Researcher: The target is the antitoxin SocA-like Panacea domain-containing protein from the TACK group.

Target sequence: MILSFNMGGRATISLRDIVAYLLYKHKCLHPYRISRILVLANWRALEESGEPIVRFSIEGFEAGFTIPEIASIKEAARRGEEKCVRPNEEEKCLEYVCNEPPKIPRKHAEILEKVMEEVRGLDDASLNRLVIRDPRYKPLLERGGF

Starting minibinder: NKIEELLERIERYAEQYLKAAMRIFDKAMEKNSGSSKEEAKSQLEDLLDDFLLAVKVEIKKLQ

Structure prediction before any mutation:
């Protein structure tokens, strides 16, 4: 089993750990796609357990958004401050460059993989529509995040 | 009137974008550091790309 295990049962998962997991498993992902995957994953987690996988902020409008914390990770990676995440400027994505698999709870990994399967083959516009057309999007935008 | 409806949506998106951009800028000025300004610039550029895509989608509906 490559996935990390949460030994404490109450351990706080960071956004960095979730992003690293996605990049380890699914390679080169643009922050635009990462942001949509995270929203979809949190909505699924809320449906299944009443809690999001990870909390983050949202800035945007009714037809698009960014996650400030993802921009922070991207810029830190550009500055060489992220240990395992690097930008790939040619492919316009982020990538995971460490050998060790990121450690996240199995339950979170399962939710993320379900979302990745749902969005397989969707281009960026279709992925965005999947998020912004969901009735949960407008309240999320008004709240400013999870 | 499809054109009028499209223009109303684009105007609404622009107003919402401006408010979000102002929040991003205000937060960066509050921290007043080089890295917070770089992160804000990155956020604003990303959000602008989202706005432009949304406008392109609306224009395509005129077909």
């Amino acid at each position: 089993m490559i996935l990390s295990f949460n030994m404490g049962g109450r351990a706080t998962i960071s956004l960095r750990d979730i992003v690293a997991y996605l990049l380890y498993k699914h390679k080169c992902l643009h922050p635009y796609r990462i942001s949509r995957i995270l929203v979809l994953a949190n909505w699924r987690a809320l449906e299944e357990s009443g809690e999001p996988i990870v909390r983050f902020s949202i800035e945007g409008f009714e037809a698009g958004f960014t996650i400030p914390e993802i921009a922070s990770i991207k810029e830190a990676a550009r500055r060489g401050e992220e240990k395992c995440v690097r930008p790939n400027e040619e492919e316009k994505c982020l990538e995971y460059v460490c050998n060790e698999p990121p450690k996240i709870p199995r339950k979170h990994a399962e939710i993320l993989e379900k979302v990745m399967e749902e969005v397989r083959g969707l281009d960026d516009a279709s992925l965005n529509r999947l998020v912004i057309r969901d009735p949960r999007y407008k309240p999320l935008l008004e709240r400013g995040g999870f | 009137n499809k054109i009028e409806e499209l223009l109303e949506r684009i105007e609404r998106y622009a107003e919402q974008y401006l408010k979000a951009a102002m929040r991003i800028f205000d937060k960066a000025m509050e921290k007043n550091s080089g890295s917070s300004k770089e992160e804000a610039k990155s956020q604003l550029e990303d959000l602008l790309d989202d706005f432009l895509l949304a406008v392109k989608v609306e224009i395509k509906k005129l077909q």

Modeller: All structures and outcomes here come from prediction, and real binding may differ.

Researcher: Would you expect D50F, in the binder's second helix, to bind less well than the starting design?

Modeller: Yes, far weaker binding is predicted. The aspartate forms a salt bridge with target R36 and packs against Y32, F61 and G64. Phenylalanine gives up the bridge, and both it and binder A54 are out of contact with target F61. The ring is probably too bulky here.

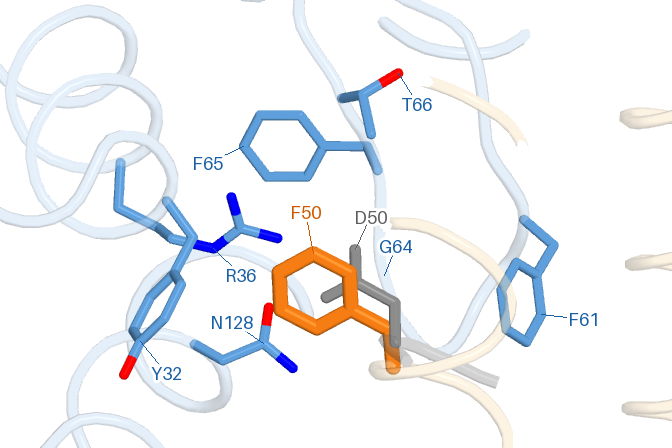
D50F near target Y32, R36, F61 and G64, with the old side chain gray, the new one orange and target residues blue. Dashes in these pictures mark polar contacts in a single prediction; only those that persist from model to model count as bonds in the text.

Researcher: Does the binder do better with E39D, earlier in that helix?

Modeller: Yes, predicted binding improves. Aspartate keeps the hydrogen bond to target S72 and the salt bridge to R79, but no longer lies against the like-charged E75. Binder D50 gains a hydrogen bond to the target's F65 backbone, and binder L53 meets Y32, so the shorter side chain may let the helix settle differently. This mutant becomes the template, the design that further edits build on.

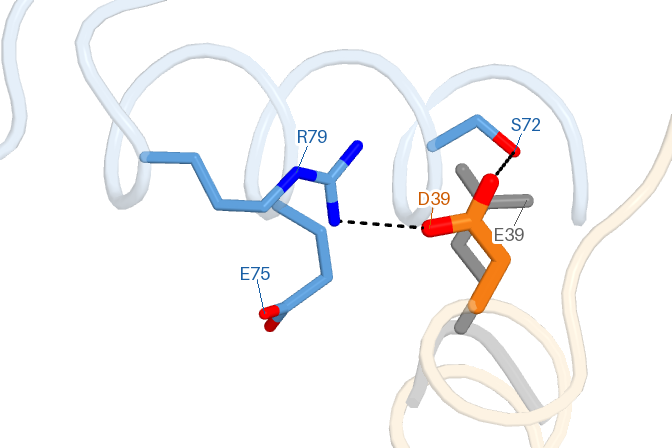
E39D with target S72, E75 and R79.

Researcher: Does Y13H in the first helix, together with D39A, weaken or strengthen the grip?

Modeller: It weakens it greatly in the model. Histidine hydrogen-bonds to target E62 but loses the tyrosine's packing on F61 and A63. Alanine touches target A71 and cannot make the polar links to S72 and R79. Either edit, or both, could be responsible.

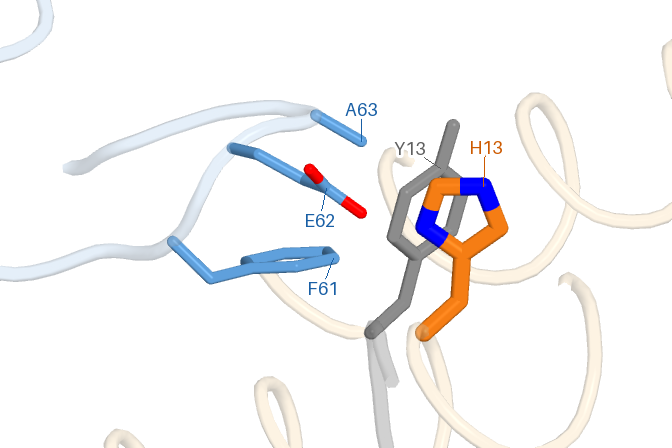
Y13H with target F61, E62 and A63.

Researcher: Should S42K, in the second helix, bind less well than the template?

Modeller: Yes, much weaker binding is expected. The small serine hydrogen-bonds to target K74 and E75. Lysine merely rests against E75, forming no salt bridge, and binder D39 loses hold of S72. A long side chain seems to fit poorly here.

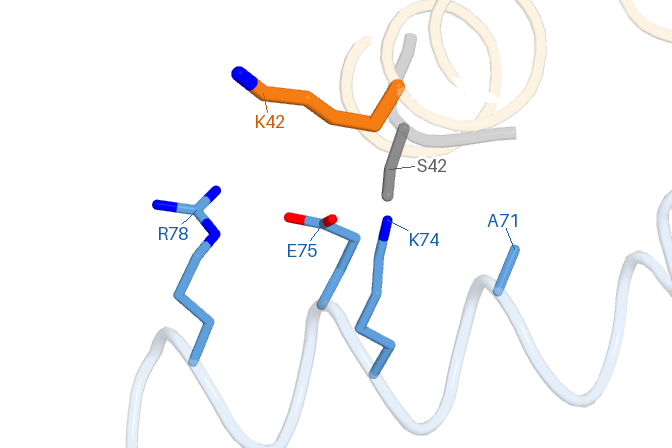
S42K with target A71, K74, E75 and R78.

Researcher: Is binding better with S42W?

Modeller: No, it is predicted to be far worse. Tryptophan lies against target A71 and K74, but the serine's hydrogen bonds vanish, as do the salt bridges from binder D39 and D46. Both replacements suggest that this spot suits a small polar residue.

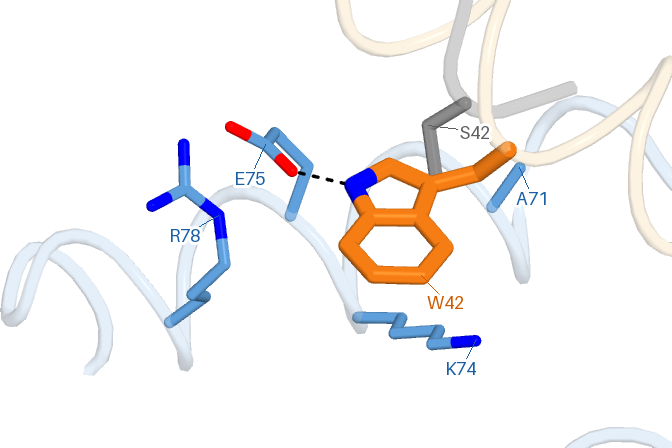
S42W with target A71, K74, E75 and R78.

Researcher: What does F51L, further along the second helix, do to the grip?

Modeller: The predicted grip weakens. Either side chain contacts target F61, though binder D50 loses its hydrogen bond to the F65 backbone. The contacts explain little, but an aromatic ring may pair better with F61.

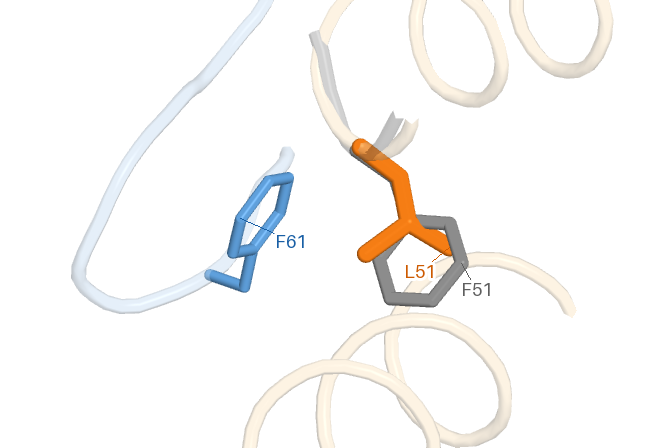
F51L with target F61.

Researcher: Would you anticipate weaker binding from D46W, in the middle of that helix?

Modeller: Yes, the model has it weaker. Tryptophan trades the salt bridge with target K74 for packing on P31, T66, A71 and K74. Meanwhile binder D39 loses its bridge to R79, and binder Y13 leaves A63. The large ring probably disturbs how the binder sits.

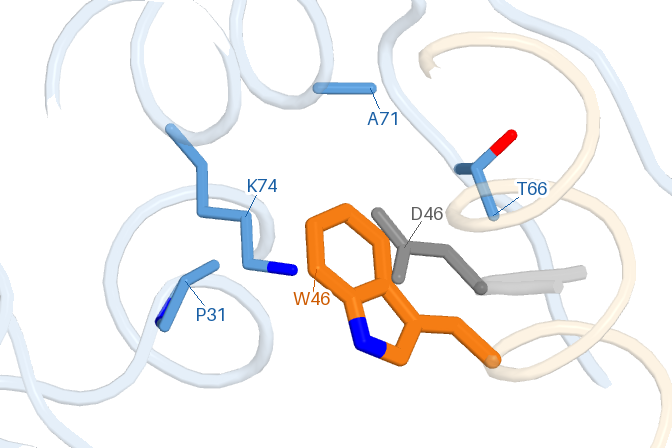
D46W with target P31, T66, A71 and K74.

Researcher: Does L47M, next door, improve binding?

Modeller: No, predicted binding is worse. In the template, leucine contacts target T66. Methionine also reaches the strand residues E59, G60 and F61, while binder D50 loses its hydrogen bond to the F65 backbone. Touching more of the target need not mean a better fit.

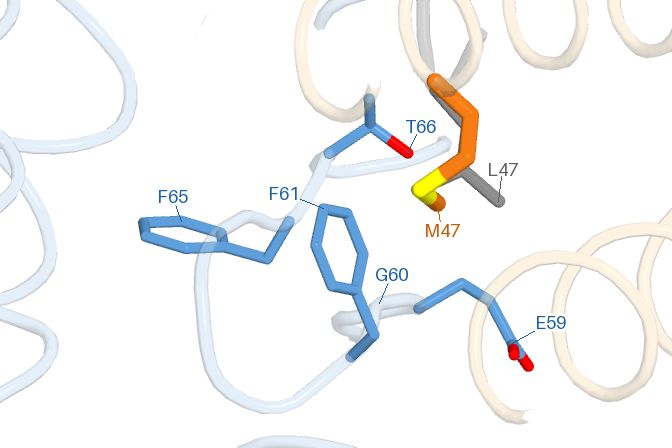
L47M with target E59, G60, F61, F65 and T66.

Researcher: Does D39S loosen or tighten the hold?

Modeller: Neither, the modelled hold is essentially unchanged. Serine keeps the hydrogen bond to target S72 and drops the salt bridge to R79, which suggests that the bridge is dispensable. The template keeps D39.

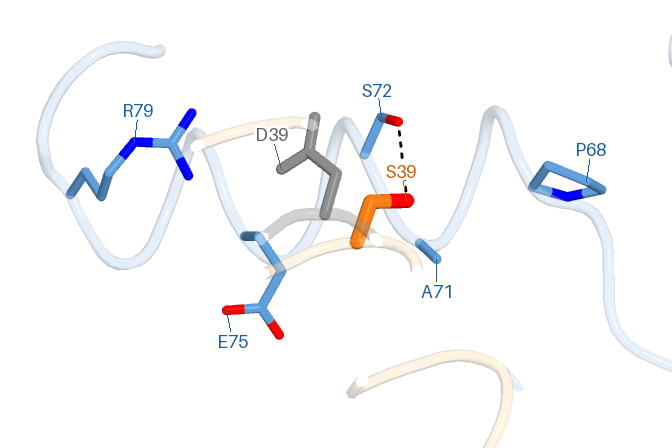
D39S with target S72, E75 and R79.

Researcher: Would you expect D50V to bind less well?

Modeller: No, better binding is predicted. Valine gives up the salt bridge to target R36 and the hydrogen bond to the F65 backbone, but nestles among Y32, F61, G64, F65 and T66. This largely aromatic patch seems to welcome a compact hydrophobic group, where phenylalanine was presumably too large. V50 joins the template.

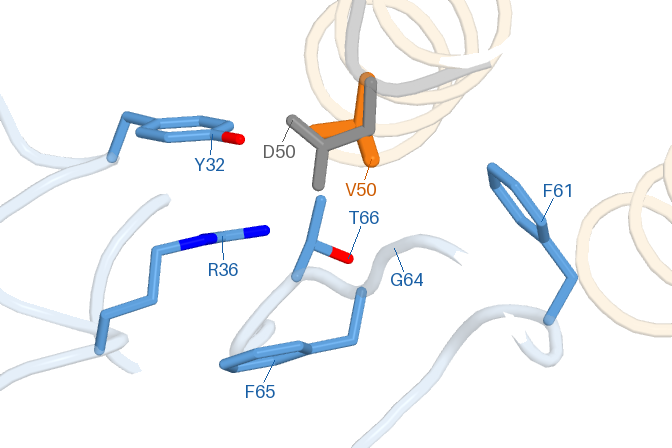
D50V with target Y32, R36, F61, G64, F65 and T66.

Researcher: Is binding better with Q43H and D46E together, both in the second helix?

Modeller: No, it is computed to be about the same. Histidine keeps the glutamine's contact with target P68, and glutamate preserves the salt bridge to K74. Both now touch A71, while binder V50 leaves T66. The main interactions survive, and neither edit is kept.

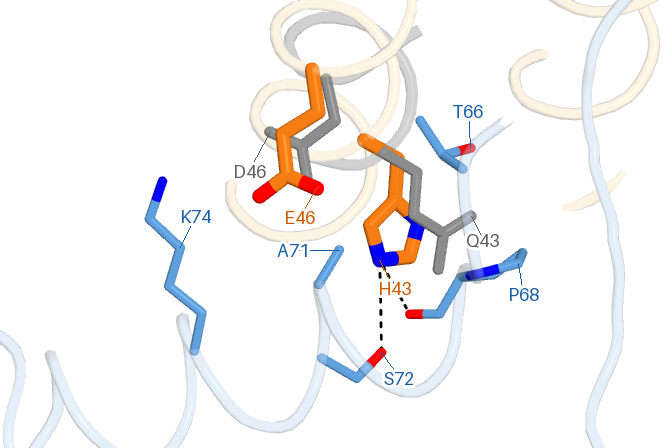
Q43H and D46E with target T66, P68, A71 and K74.

Researcher: Do F51W and A54H, late in that helix, weaken or strengthen the grip?

Modeller: Together they weaken it in the prediction. Both positions still contact target F61, and histidine also reaches A63, but binder S42 loses its hydrogen bond to E75. Enlarging both side chains may crowd F61, though their effects cannot be separated.

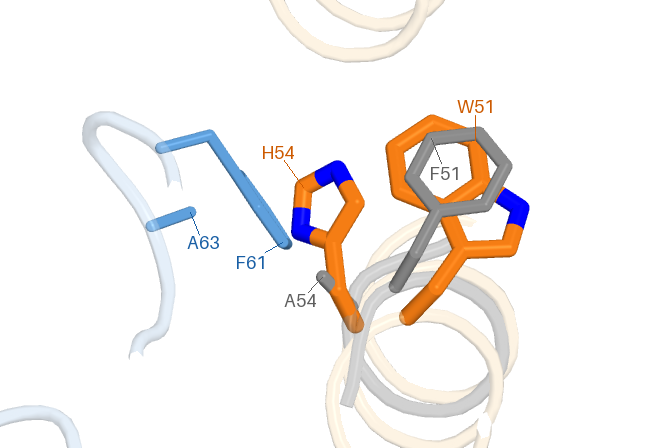
F51W and A54H with target F61 and A63.

Researcher: Should S35R, in the loop between the binder's helices, reduce binding?

Modeller: No, comparable binding is expected. Serine has no lasting contact with the target. Arginine forms a salt bridge with target E81 but lies against the positively charged R79, so attraction and repulsion may cancel. S35 stays.

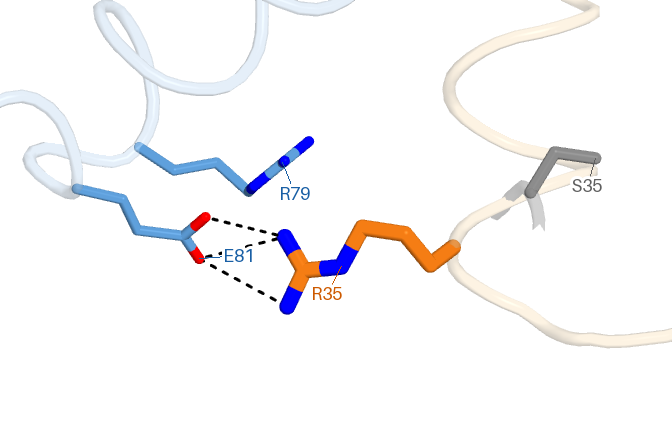
S35R with target R79 and E81, the old binder laid onto the new pose.

Researcher: Does the binder do better with Y17F in the first helix plus Q43N?

Modeller: Yes, predicted binding is better. Position 17 only grazes target F61 with either ring. The shorter asparagine keeps the contact with target P68, adds A71 and hydrogen-bonds to T66. Binder L47 also gains packing on F61 and F65, although binder K61 comes near the like-charged target R133. The contacts point toward N43, but neither edit appears alone, so the credit is uncertain. Both enter the template.

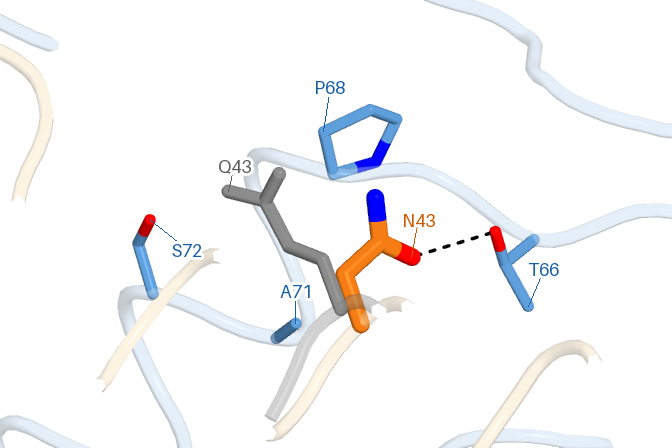
Q43N with target T66, P68, A71 and S72.

Researcher: How does F51Y change the grip?

Modeller: The predicted grip is essentially unchanged. Tyrosine rests on target F61 as phenylalanine does, and its hydroxyl finds no new partner. That fits a preference for a ring of this size. The template keeps F51.

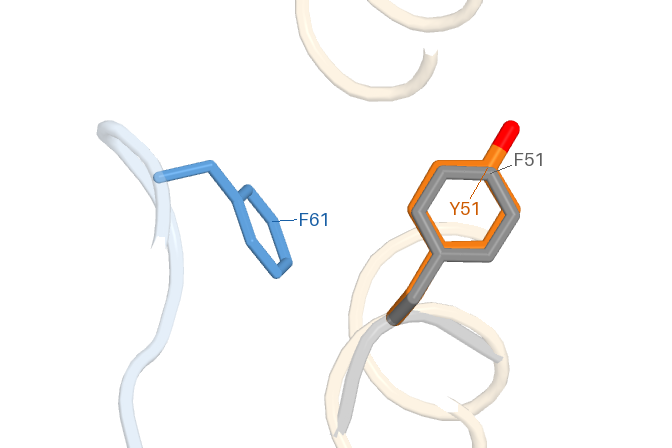
F51Y with target F61.

Researcher: Would you anticipate weaker binding with D46Q?

Modeller: No, the model gives similar binding. Glutamine loses the salt bridge to target K74 and only brushes the nearby surface, and binder S42 loses its hydrogen bond to K74. The charge therefore looks optional, which supports bulk as the trouble with tryptophan. D46 stays.

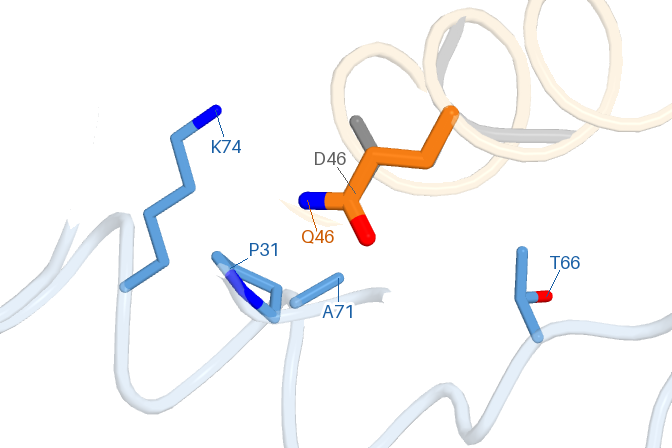
D46Q with target P31, T66, A71 and K74.

Researcher: Is binding better with R23Y in the first helix and L47Y in the second?

Modeller: No, it is predicted to be far worse. Y23 hardly reaches target E59, where arginine makes a salt bridge, and binder K27 loses its bridge to E59 too. Y47 contacts target G60 in place of F65, and binder A20 comes away from G60. Lost charge pairing and crowding against the strand are both plausible causes.

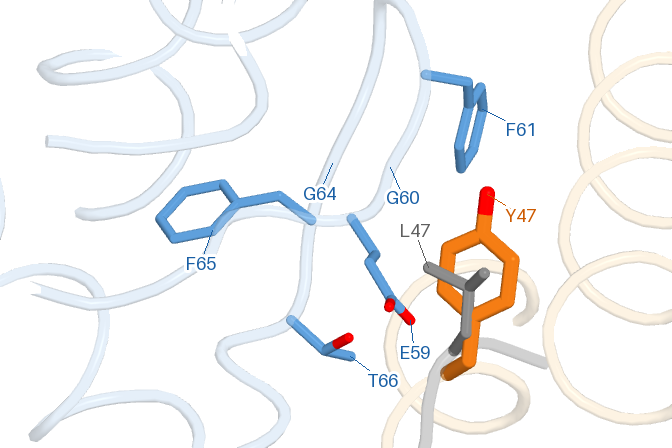
L47Y with target E59, G60, F61, F65 and T66.

Researcher: On the current template, does S35R weaken or strengthen the hold?

Modeller: Neither, the computed hold is again about the same. Where serine makes no stable contact, arginine pairs with target E81 while sitting near R79. Binder K61 moves away from target R133, with no evident benefit. The edit is not kept.

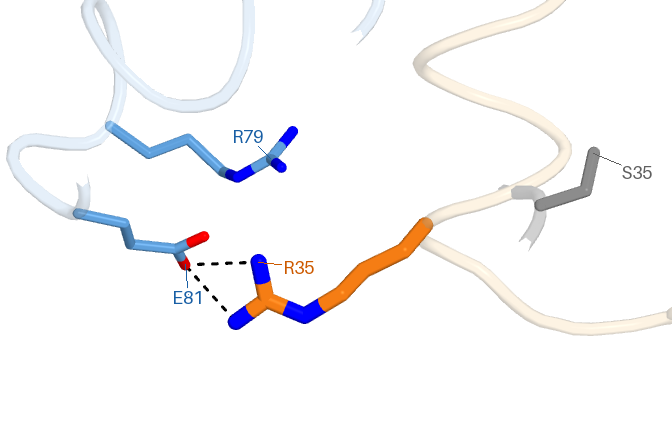
S35R with target R79 and E81, the old binder laid onto the new pose.

Researcher: Which design is best overall?

Modeller: The template carrying Y17F, E39D, Q43N and D50V. It is predicted to bind far better than the start, with a confidently modelled interface.

Final sequence: NKIEELLERIERYAEQFLKAAMRIFDKAMEKNSGSSKEDAKSNLEDLLDVFLLAVKVEIKKLQ

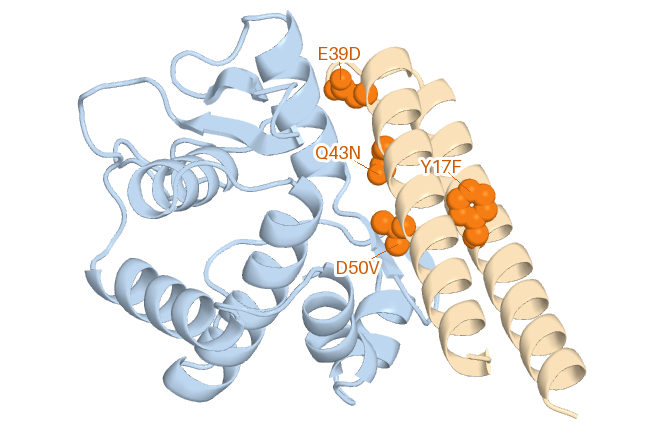
The final complex, with the target pale blue, the binder pale orange and side chains that differ from the start as orange spheres.

Researcher: What does this target want from a binder?

Modeller: The predictions favor a close hydrophobic fit around target F61 and Y32, with compact valine at binder position 50, leucine at 47 and phenylalanine or tyrosine at 51. Binder Y13 and A54 also cover F61, while R12 and Q16 engage target E62, and R23 and K27 pair with E59. These look worth keeping, though none was changed alone.

Toward target T66 to E75, the predictions favor short polar side chains: aspartate or serine at binder position 39, serine at 42 and possibly asparagine at 43. Position 46 accepts aspartate or glutamine, and the salt bridges from 39, 46 and 50 each appear dispensable.

They disfavor bulky replacements at 42, 46 and 50, methionine at 47 and leucine at 51, and arginine at loop position 35 brings no predicted gain. Across this interface, a side chain's fit seems to matter more than how much of the target it touches.